Mutational Analysis of an Antibody Fv Designed Against a YCII-Related Protein

The target was a YCII-related domain-containing protein from Actinomycetes, with the sequence: MPFFAVHYTYSEATVPGRDTHRPRHRAWLADQLTAGALVTSGPYTDGSGALLLFRAESAEELRALLADDPFAREQLIDAVRIDEWLPVLGAFTD

The starting antibody Fv, numbered sequentially along its heavy (H:) and light (L:) chains, was: VH: QVQLVQSGAEVKKPGASVKVSCKASGYTSSRDVNHWVRQAPGQGLEWMGYISMKFGEIKYHQNFKDRVTMTRDTSISTAYMELSRLRSDDTAVYYCARQEIGSSDYERKIYWGQGTTVTVSS VL: DIVMSQSPSSLSASVGDRVTITCKSSQSLDKEFGFDDLLAWYQQKPGKSPKLLIYWISTLKSGVPDRFSGSGSGTDFTLTISSLQPEDFATYYCQQEFEPYTFGQGTKLEIK

Predicted complex (target, then binder):
Amino acid sequence: MPFFAVHYTYSEATVPGRDTHRPRHRAWLADQLTAGALVTSGPYTDGSGALLLFRAESAEELRALLADDPFAREQLIDAVRIDEWLPVLGAFTD
Amino acid sequence: QVQLVQSGAEVKKPGASVKVSCKASGYTSSRDVNHWVRQAPGQGLEWMGYISMKFGEIKYHQNFKDRVTMTRDTSISTAYMELSRLRSDDTAVYYCARQEIGSSDYERKIYWGQGTTVTVSS
Amino acid sequence: DIVMSQSPSSLSASVGDRVTITCKSSQSLDKEFGFDDLLAWYQQKPGKSPKLLIYWISTLKSGVPDRFSGSGSGTDFTLTISSLQPEDFATYYCQQEFEPYTFGQGTKLEIK
């Protein structure tokens, strides 16, 4: 099943909203991790966005899943980029 | 309307194994997680583990890790829990619970089977 | 493993009473990434499967009456029934969903 690198872009304008909705966002992420769809996630250290590594059948399926993210539903993400990703060395190569 | 139907009651001897099935019908997400929870007579709920229906991710509670095997057949939306080397204290009602992942309404959706009574006696 | 301890183990009450059930975790649920809201409450009647009442500490499941409420943080959590009804006599369980899951031992609520 393919891996996808998901890049969220944030702005300063959405900080208050993201702070408000972060608990539900984090709960949603934990559910995706439990299901095995989410591999790992974390914010960029400069606050500009987040990286989320997912498994999905296709980018279309993944877009539908990401629409359920509380941050997406509250319109707190300025941009979403989805790149199919192929692990070559290190973790996930076996 | 989502429904979970579990296999029927079982009577087993100590040392045997039991395999309980849990079939979902109705509309459910393919990203469902199937939990197994048991309840001994007069006792509380005890979480045993889960299996992801789509991805096959498994987590067992440490108390069952050496004796439980969870599997699934996605073509018939059915989860299985097999408990081996049964003891009398494994007598319980075994529930499956299906957690819908990626719900569109911010609501936690979890559905429970009717329970399967497993009696272990000599 | 996170142990969830409920109090009281059983309790008798009358219709119309305010009832409080507490749940204490063996370690704080407010760990990294703000997962401290991963606590649920279930109701179970004899011979029936458990029913989800509250998730994320205080969020009512749809169809659950607003006389039920949840609160708490860290290690201490509370389920409150503001005015007890005849259909509320049941056993109640808290559940943590942080690592991965454990239930409290239950609180049996009986008619007085």

All structures and changes in binding were computed predictions, not measurements.

The first design combined Y to F at position H:50 with S to A at position H:103. H:Y50 had rested against target T34, while H:S103 only grazed target D68. The pair was predicted to weaken binding, so the starting Fv remained the current lead. No reliable model of the complex emerged, leaving the cause unresolved.

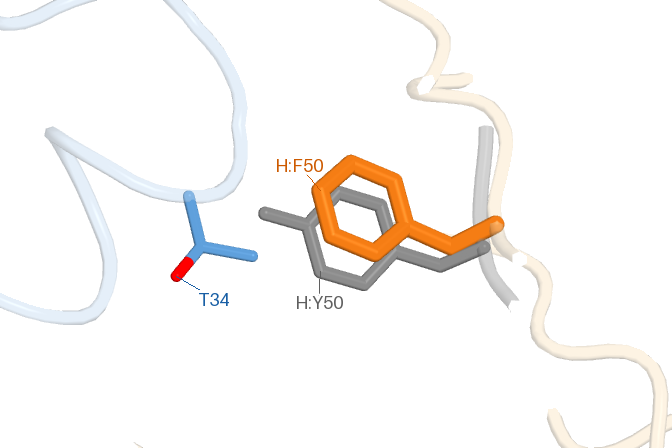
Y to F at position H:50 is shown near target T34, with the old side chain gray, the new one orange and the target's residues blue. Throughout, dashed lines are the polar contacts of just the one model drawn; the text follows the consensus of the predictions, so the two can differ.

The second design introduced G to N at position H:102 and D to L at position L:37. The glycine, in CDR-H3, had brushed target W28, Q32 and D68, and the aspartate, in CDR-L1, had brushed target P23 and R24. Together the mutations were predicted to strengthen binding, and both were kept. H:N102 made no consistent contact in this model, but L:L37 packed against P23 and R24. Leucine plausibly suited the proline ring and the aliphatic stem of the arginine, although neither mutation was tested alone.

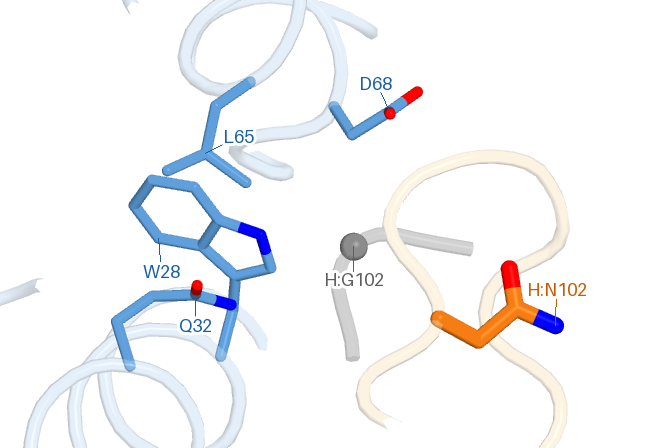
G to N at position H:102 is shown with target W28, Q32, L65 and D68.

Next, Y to R at position H:106 replaced a CDR-H3 ring that lay against target D68 and R73. This was predicted to be harmless but brought no gain and was not retained. The arginine touched R73, bringing two positive charges together, while L:Y101 gained a hydrogen bond to target T34. These effects may have offset each other.

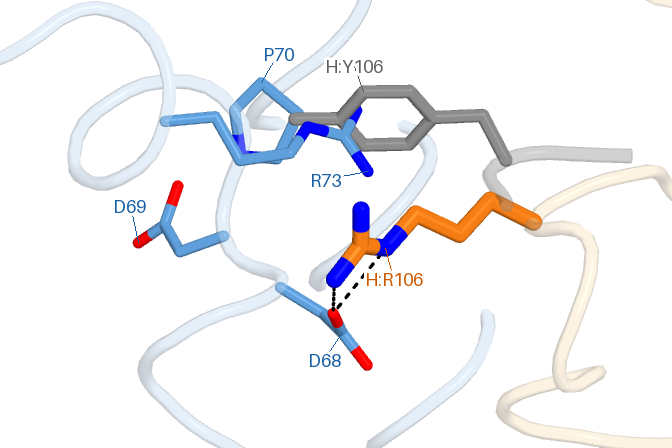
Y to R at position H:106 is shown with target D68, D69, P70 and R73.

F to L at position L:33 altered a CDR-L1 residue whose backbone hydrogen-bonded to target R26. Predicted binding was essentially unchanged, and the current lead stood. Leucine kept the bond, as might be expected of a contact made by the main chain.

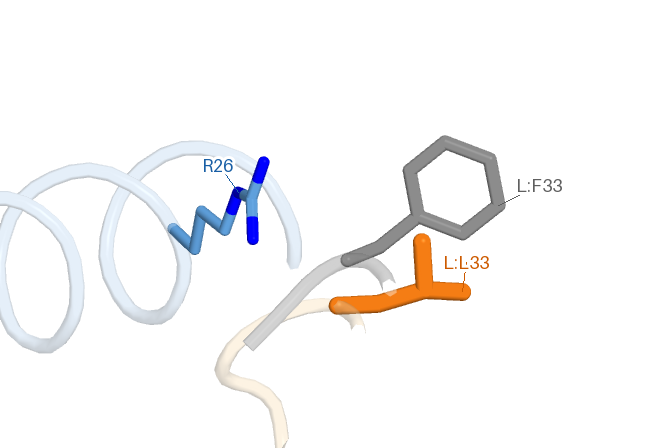
F to L at position L:33 is shown beside target R26.

The fifth design paired S to K at position H:104 with Y to G at position H:106. The serine had scarcely reached target R73, whereas the tyrosine lay against D68 and R73. This design was superior by the score and became the current lead. The backbone of H:K104 hydrogen-bonded to R73, which H:G106 only skimmed. The ring appeared dispensable, and glycine may have let the loop settle more comfortably, but the two contributions could not be separated.

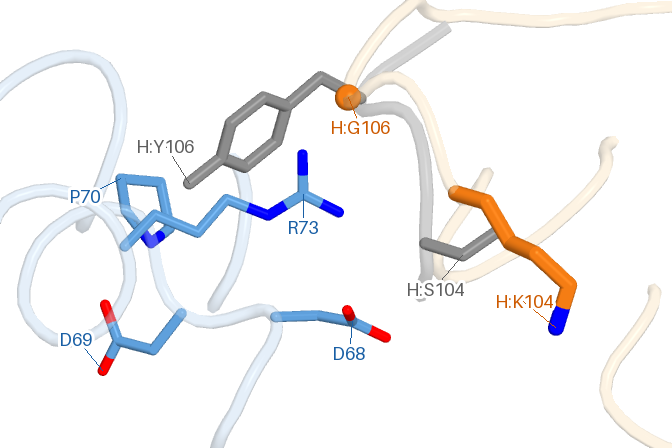
S to K at position H:104 and Y to G at position H:106 are shown with target D68, D69, P70 and R73.

F to T at position H:55 was then combined with Y to L at position L:101. The CDR-H2 phenylalanine had covered target M1, G36, A37 and R55, and the CDR-L3 tyrosine had lightly touched target T34. The combination was predicted to be very harmful and was discarded. The complex could not be modelled with confidence, though threonine was probably too small to cover the same surface as the ring.

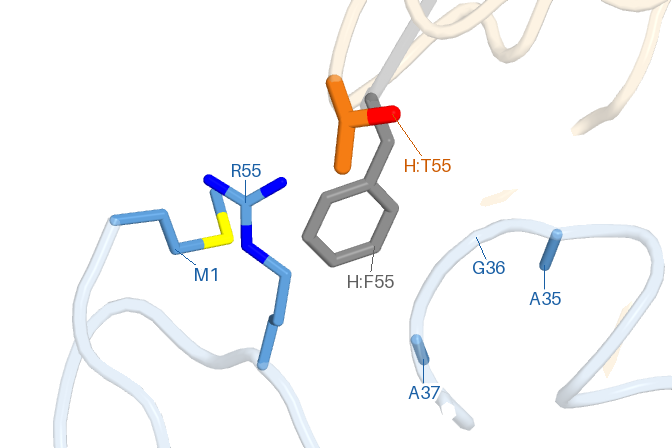
F to T at position H:55 is shown with target M1, A35, G36, A37 and R55.

The seventh design carried Y to H at position H:50 and I to F at position H:101. The tyrosine had contacted target T34, and the CDR-H3 isoleucine target D31 and A35. The result was inferior by the score and was set aside. Histidine still met T34, and phenylalanine reached D31, T34 and A35. Neighbouring contacts shifted: H:E57 gained a salt bridge to target R55, but H:Q99 lost its hydrogen bond to D31 and H:S52 its packing on A35. The bulkier ring may have disturbed a close fit, although the histidine could also have contributed.

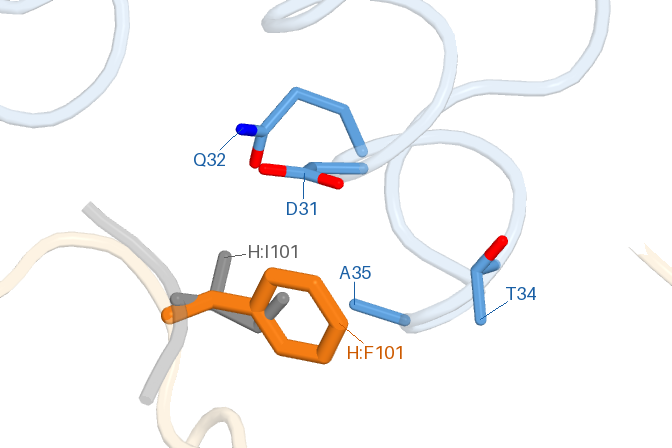
I to F at position H:101 is shown with target D31, Q32, T34 and A35.

I to L at position H:101, made alone, changed the same residue over target D31 and A35. It was predicted to weaken binding, and isoleucine was retained. Leucine kept both contacts, but the adjacent H:N102 lost a hydrogen bond to target Q32 that it made in the current lead. The beta-branched shape of isoleucine may therefore have helped to position the loop.

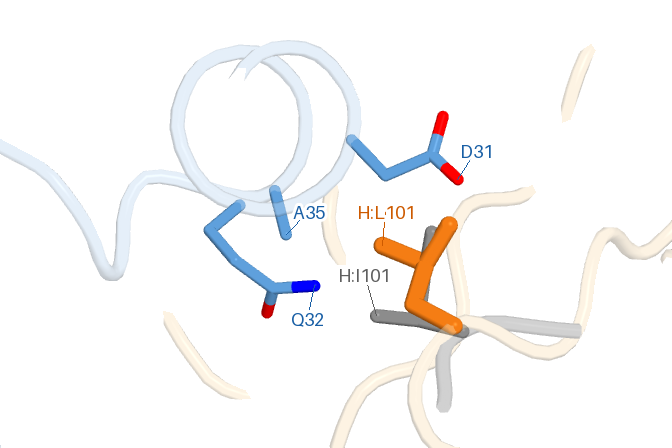
I to L at position H:101 is shown with target D31, Q32 and A35.

The ninth design joined I to L at position H:101, over target D31 and A35, with F to L at position L:33, whose backbone bonded to target R26. The pair was predicted to be harmful and was dropped. Both leucines preserved those contacts, while H:N102 exchanged its hydrogen bond to target Q32 for one to D68. Given the two single mutations, the loss most likely arose at H:101.

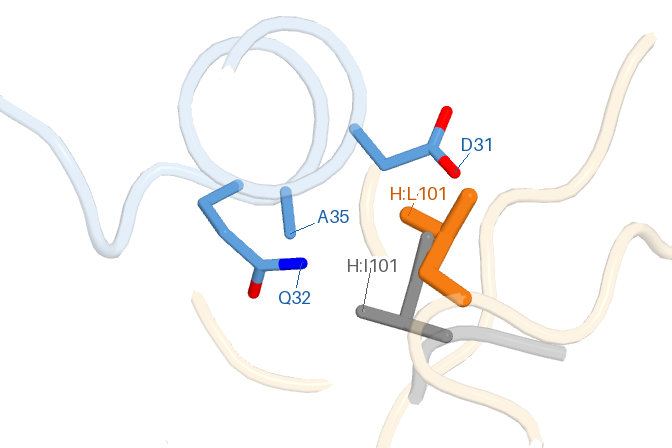
I to L at position H:101 is shown in the paired design, with target D31, Q32 and A35.

S to Y at position H:52 came next, with N to S at position H:102. H:S52 had sat against target A35 and hydrogen-bonded to its backbone. H:N102 had hydrogen-bonded to target W28 and Q32 and touched L65 and D68. By the score this design was far inferior, and neither mutation was kept. No dependable pose was found. Tyrosine may have been too large for the space beside A35, and serine too short to reach the partners of the asparagine.

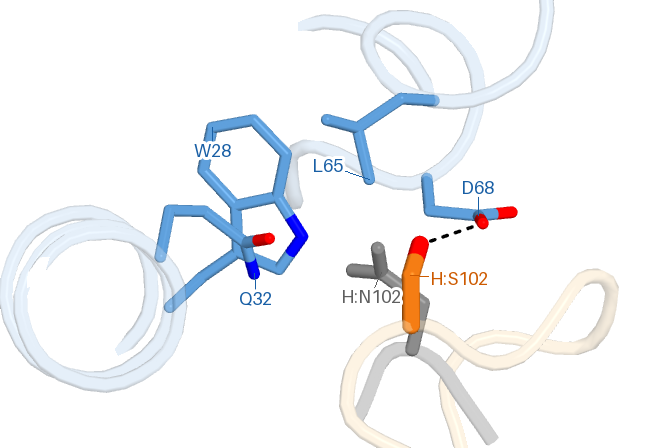
N to S at position H:102 is shown with target W28, Q32, L65 and D68.

The eleventh design contained V to Y at position H:33 and F to D at position H:55. The CDR-H1 valine had nestled against target T34 and A35, and the phenylalanine against target M1, G36, A37 and R55. These mutations were predicted to weaken binding greatly and were rejected. The binding pose was uncertain, but crowding by tyrosine and the exchange of a nonpolar ring for a small charged group were both plausible causes.

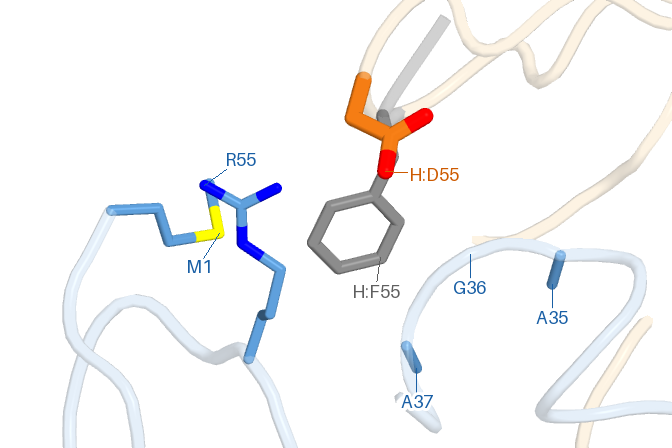
F to D at position H:55 is laid onto the earlier design's pose, with target M1, A35, G36, A37 and R55.

E to V at position H:57 was tried with F to Y at position L:33. The CDR-H2 glutamate had leaned on target G36, and the phenylalanine backbone had bonded to target R26. The pair was predicted to be helpful, and both entered the current lead. Valine only grazed target T34 and G36, and tyrosine kept the backbone bond. Elsewhere, H:R31 and H:N102 lost their packing against target L65 and D68, respectively. The contacts did not explain the gain.

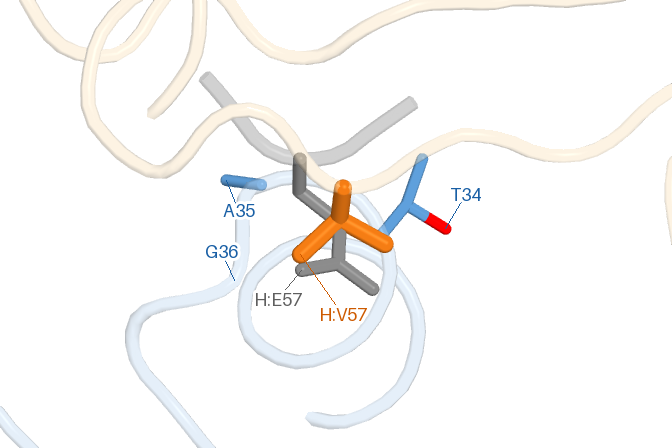
E to V at position H:57 is shown with target T34, A35 and G36.

The thirteenth design combined V to N at position H:57 with R to E at position H:108. The valine had made marginal contact with target T34 and G36, while the CDR-H3 arginine formed a salt bridge with target D31. The design was predicted to weaken binding severely and was abandoned. Asparagine packed against G36, and glutamate placed a negative charge near D31. Turning attraction into repulsion was the likelier cause, although it was not isolated.

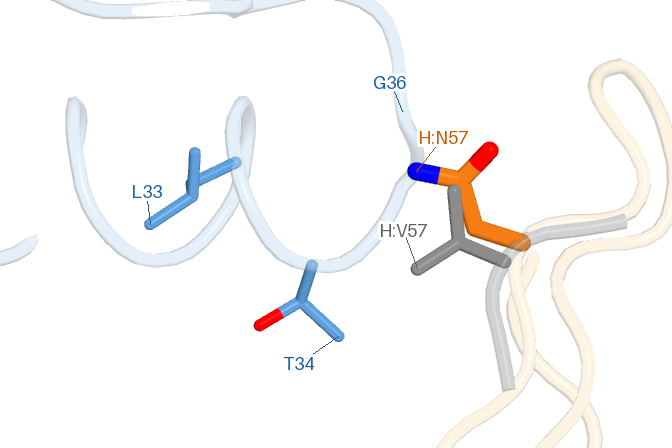
V to N at position H:57 is shown with target L33, T34 and G36.

I to A at position L:57 shortened a CDR-L2 residue that had no regular contact with the target. The mutation was predicted to be harmless, without displacing the current lead. Alanine likewise made no lasting contact, suggesting that this position contributed little to the interface.

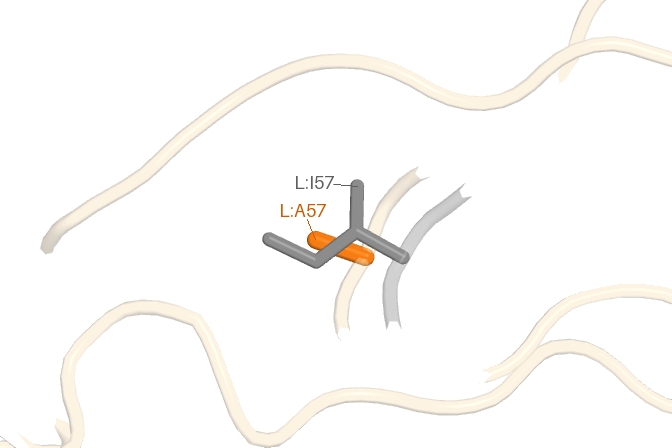
I to A at position L:57 is shown, with no target residue near enough to draw.

E to G at position L:99 removed a CDR-L3 side chain that did not consistently touch the target. It was predicted to strengthen binding and was carried forward. Glycine made no stable contact itself, but the backbone of L:G34 gained a hydrogen bond to target R26, and L:F35 gained packing against target A27. The benefit thus seemed indirect, perhaps because losing the charge or bulk let CDR-L1 sit closer.

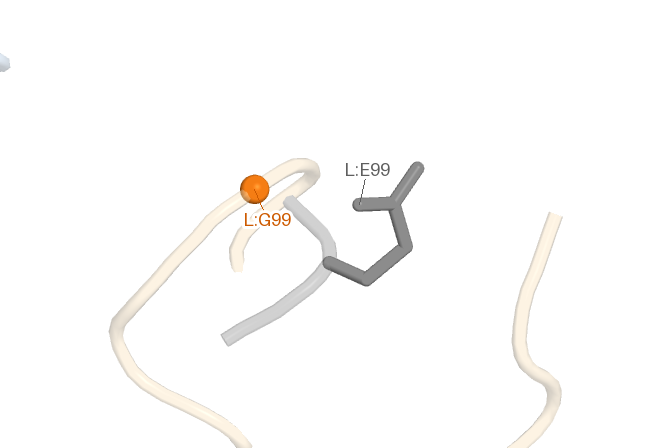
E to G at position L:99 is shown, with no target residue near enough to draw.

F to A at position L:35 removed a CDR-L1 ring lying across target R26, A27 and A30. The design was neither superior nor inferior by the score, and phenylalanine stayed. Alanine touched only R26, while L:Y101 gained packing against target T34. Either the ring contributed little or the new contact compensated for it.

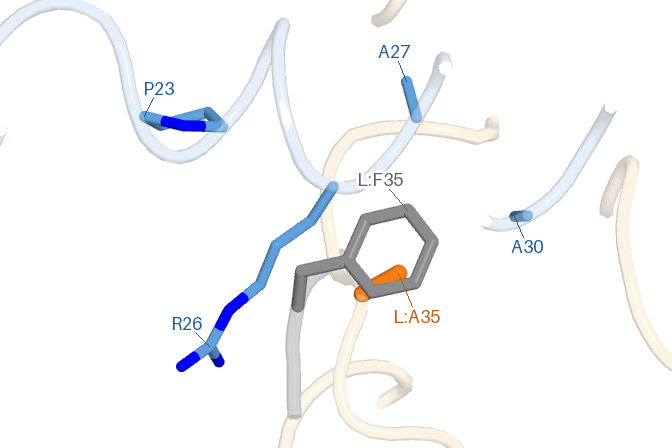
F to A at position L:35 is shown with target P23, R26, A27 and A30.

The seventeenth design paired K to S at position H:54 with Y to D at position L:101. The CDR-H2 lysine had touched target M1 and formed salt bridges with target E57 and E61, and the tyrosine had hydrogen-bonded to target T34. The pair was predicted to be highly harmful and was not adopted. Neither replacement held a contact with the target. The lost salt bridges, the lost hydrogen bond or both probably accounted for the decline.

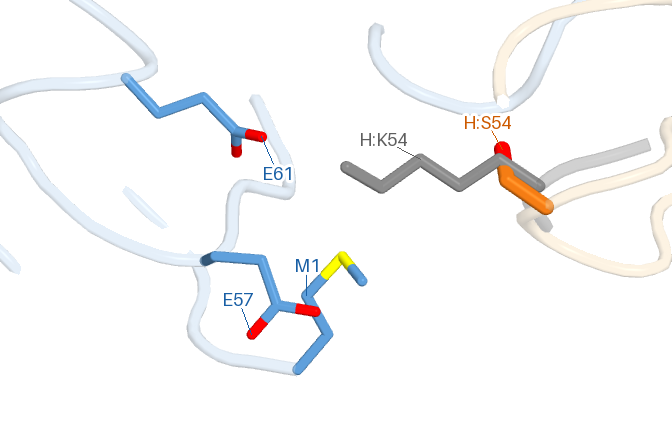
K to S at position H:54 is shown with target M1, E57 and E61.

F to G at position H:55, made alone, removed the ring that covered target M1, G36, A37 and R55. This design was far inferior by the score, and the current lead stood. Glycine made no persistent contact, and the light chain contacts also rearranged: L:F35 left target A27 and L:F98 left target A30 and L33, while L:W56 and L:L38 took up A27 and A30, respectively. The ring appeared to anchor the wider interface, consistent with the large predicted losses in the designs carrying threonine or aspartate here.

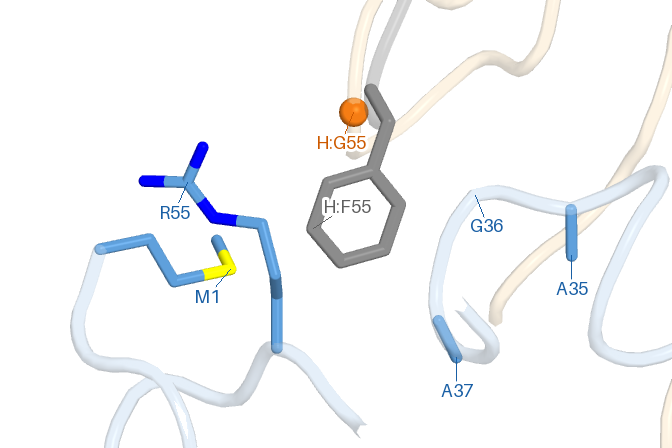
F to G at position H:55 is shown with target M1, A35, G36, A37 and R55.

The best design overall was the fifteenth, which differed from the start by H:V57, H:N102, H:K104, H:G106, L:Y33, L:L37 and L:G99. It was far superior to the starting Fv by the score, although its interface was predicted with only moderate confidence. Its sequence was: VH: QVQLVQSGAEVKKPGASVKVSCKASGYTSSRDVNHWVRQAPGQGLEWMGYISMKFGVIKYHQNFKDRVTMTRDTSISTAYMELSRLRSDDTAVYYCARQEINSKDGERKIYWGQGTTVTVSS VL: DIVMSQSPSSLSASVGDRVTITCKSSQSLDKEYGFDLLLAWYQQKPGKSPKLLIYWISTLKSGVPDRFSGSGSGTDFTLTISSLQPEDFATYYCQQEFGPYTFGQGTKLEIK

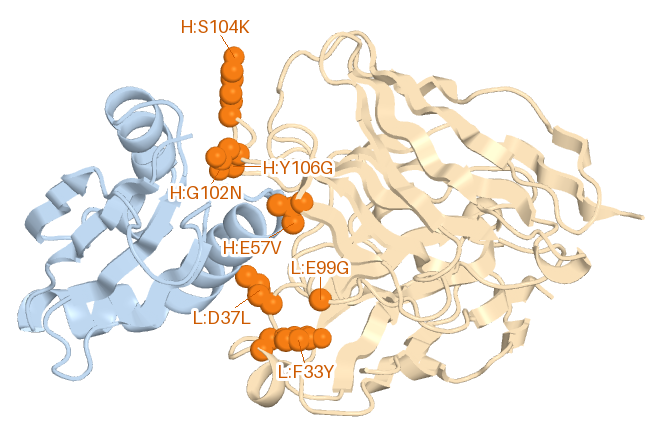
The whole final complex is shown with the target pale blue, the binder pale orange and the side chains that differ from the start as orange spheres.

Taken together, the predictions favored a binder that followed the target's helical surface from P23 to A35 and covered the adjoining loop at G36 and A37. Single mutations gave the clearest support for a large nonpolar ring at H:55 and for isoleucine at H:101. Paired mutations pointed, less certainly, to positive charges at H:54, facing target E57 and E61, and at H:108, facing target D31. They also suggested small residues at H:33 and H:52 beside target A35, asparagine at H:102 for hydrogen bonds to target W28 and Q32, tyrosines at H:50 and L:101 beside target T34, and leucine at L:37 against target P23 and R24.

The predictions also favored glycine over glutamate at L:99, outside direct contact, and tolerated the substitutions tried at H:106, L:33, L:35 and L:57. They disfavored shrinking H:55 or reshaping H:101, as well as designs that placed bulky rings at H:33 or H:52, removed the lysine at H:54, or set a negative charge opposite target D31.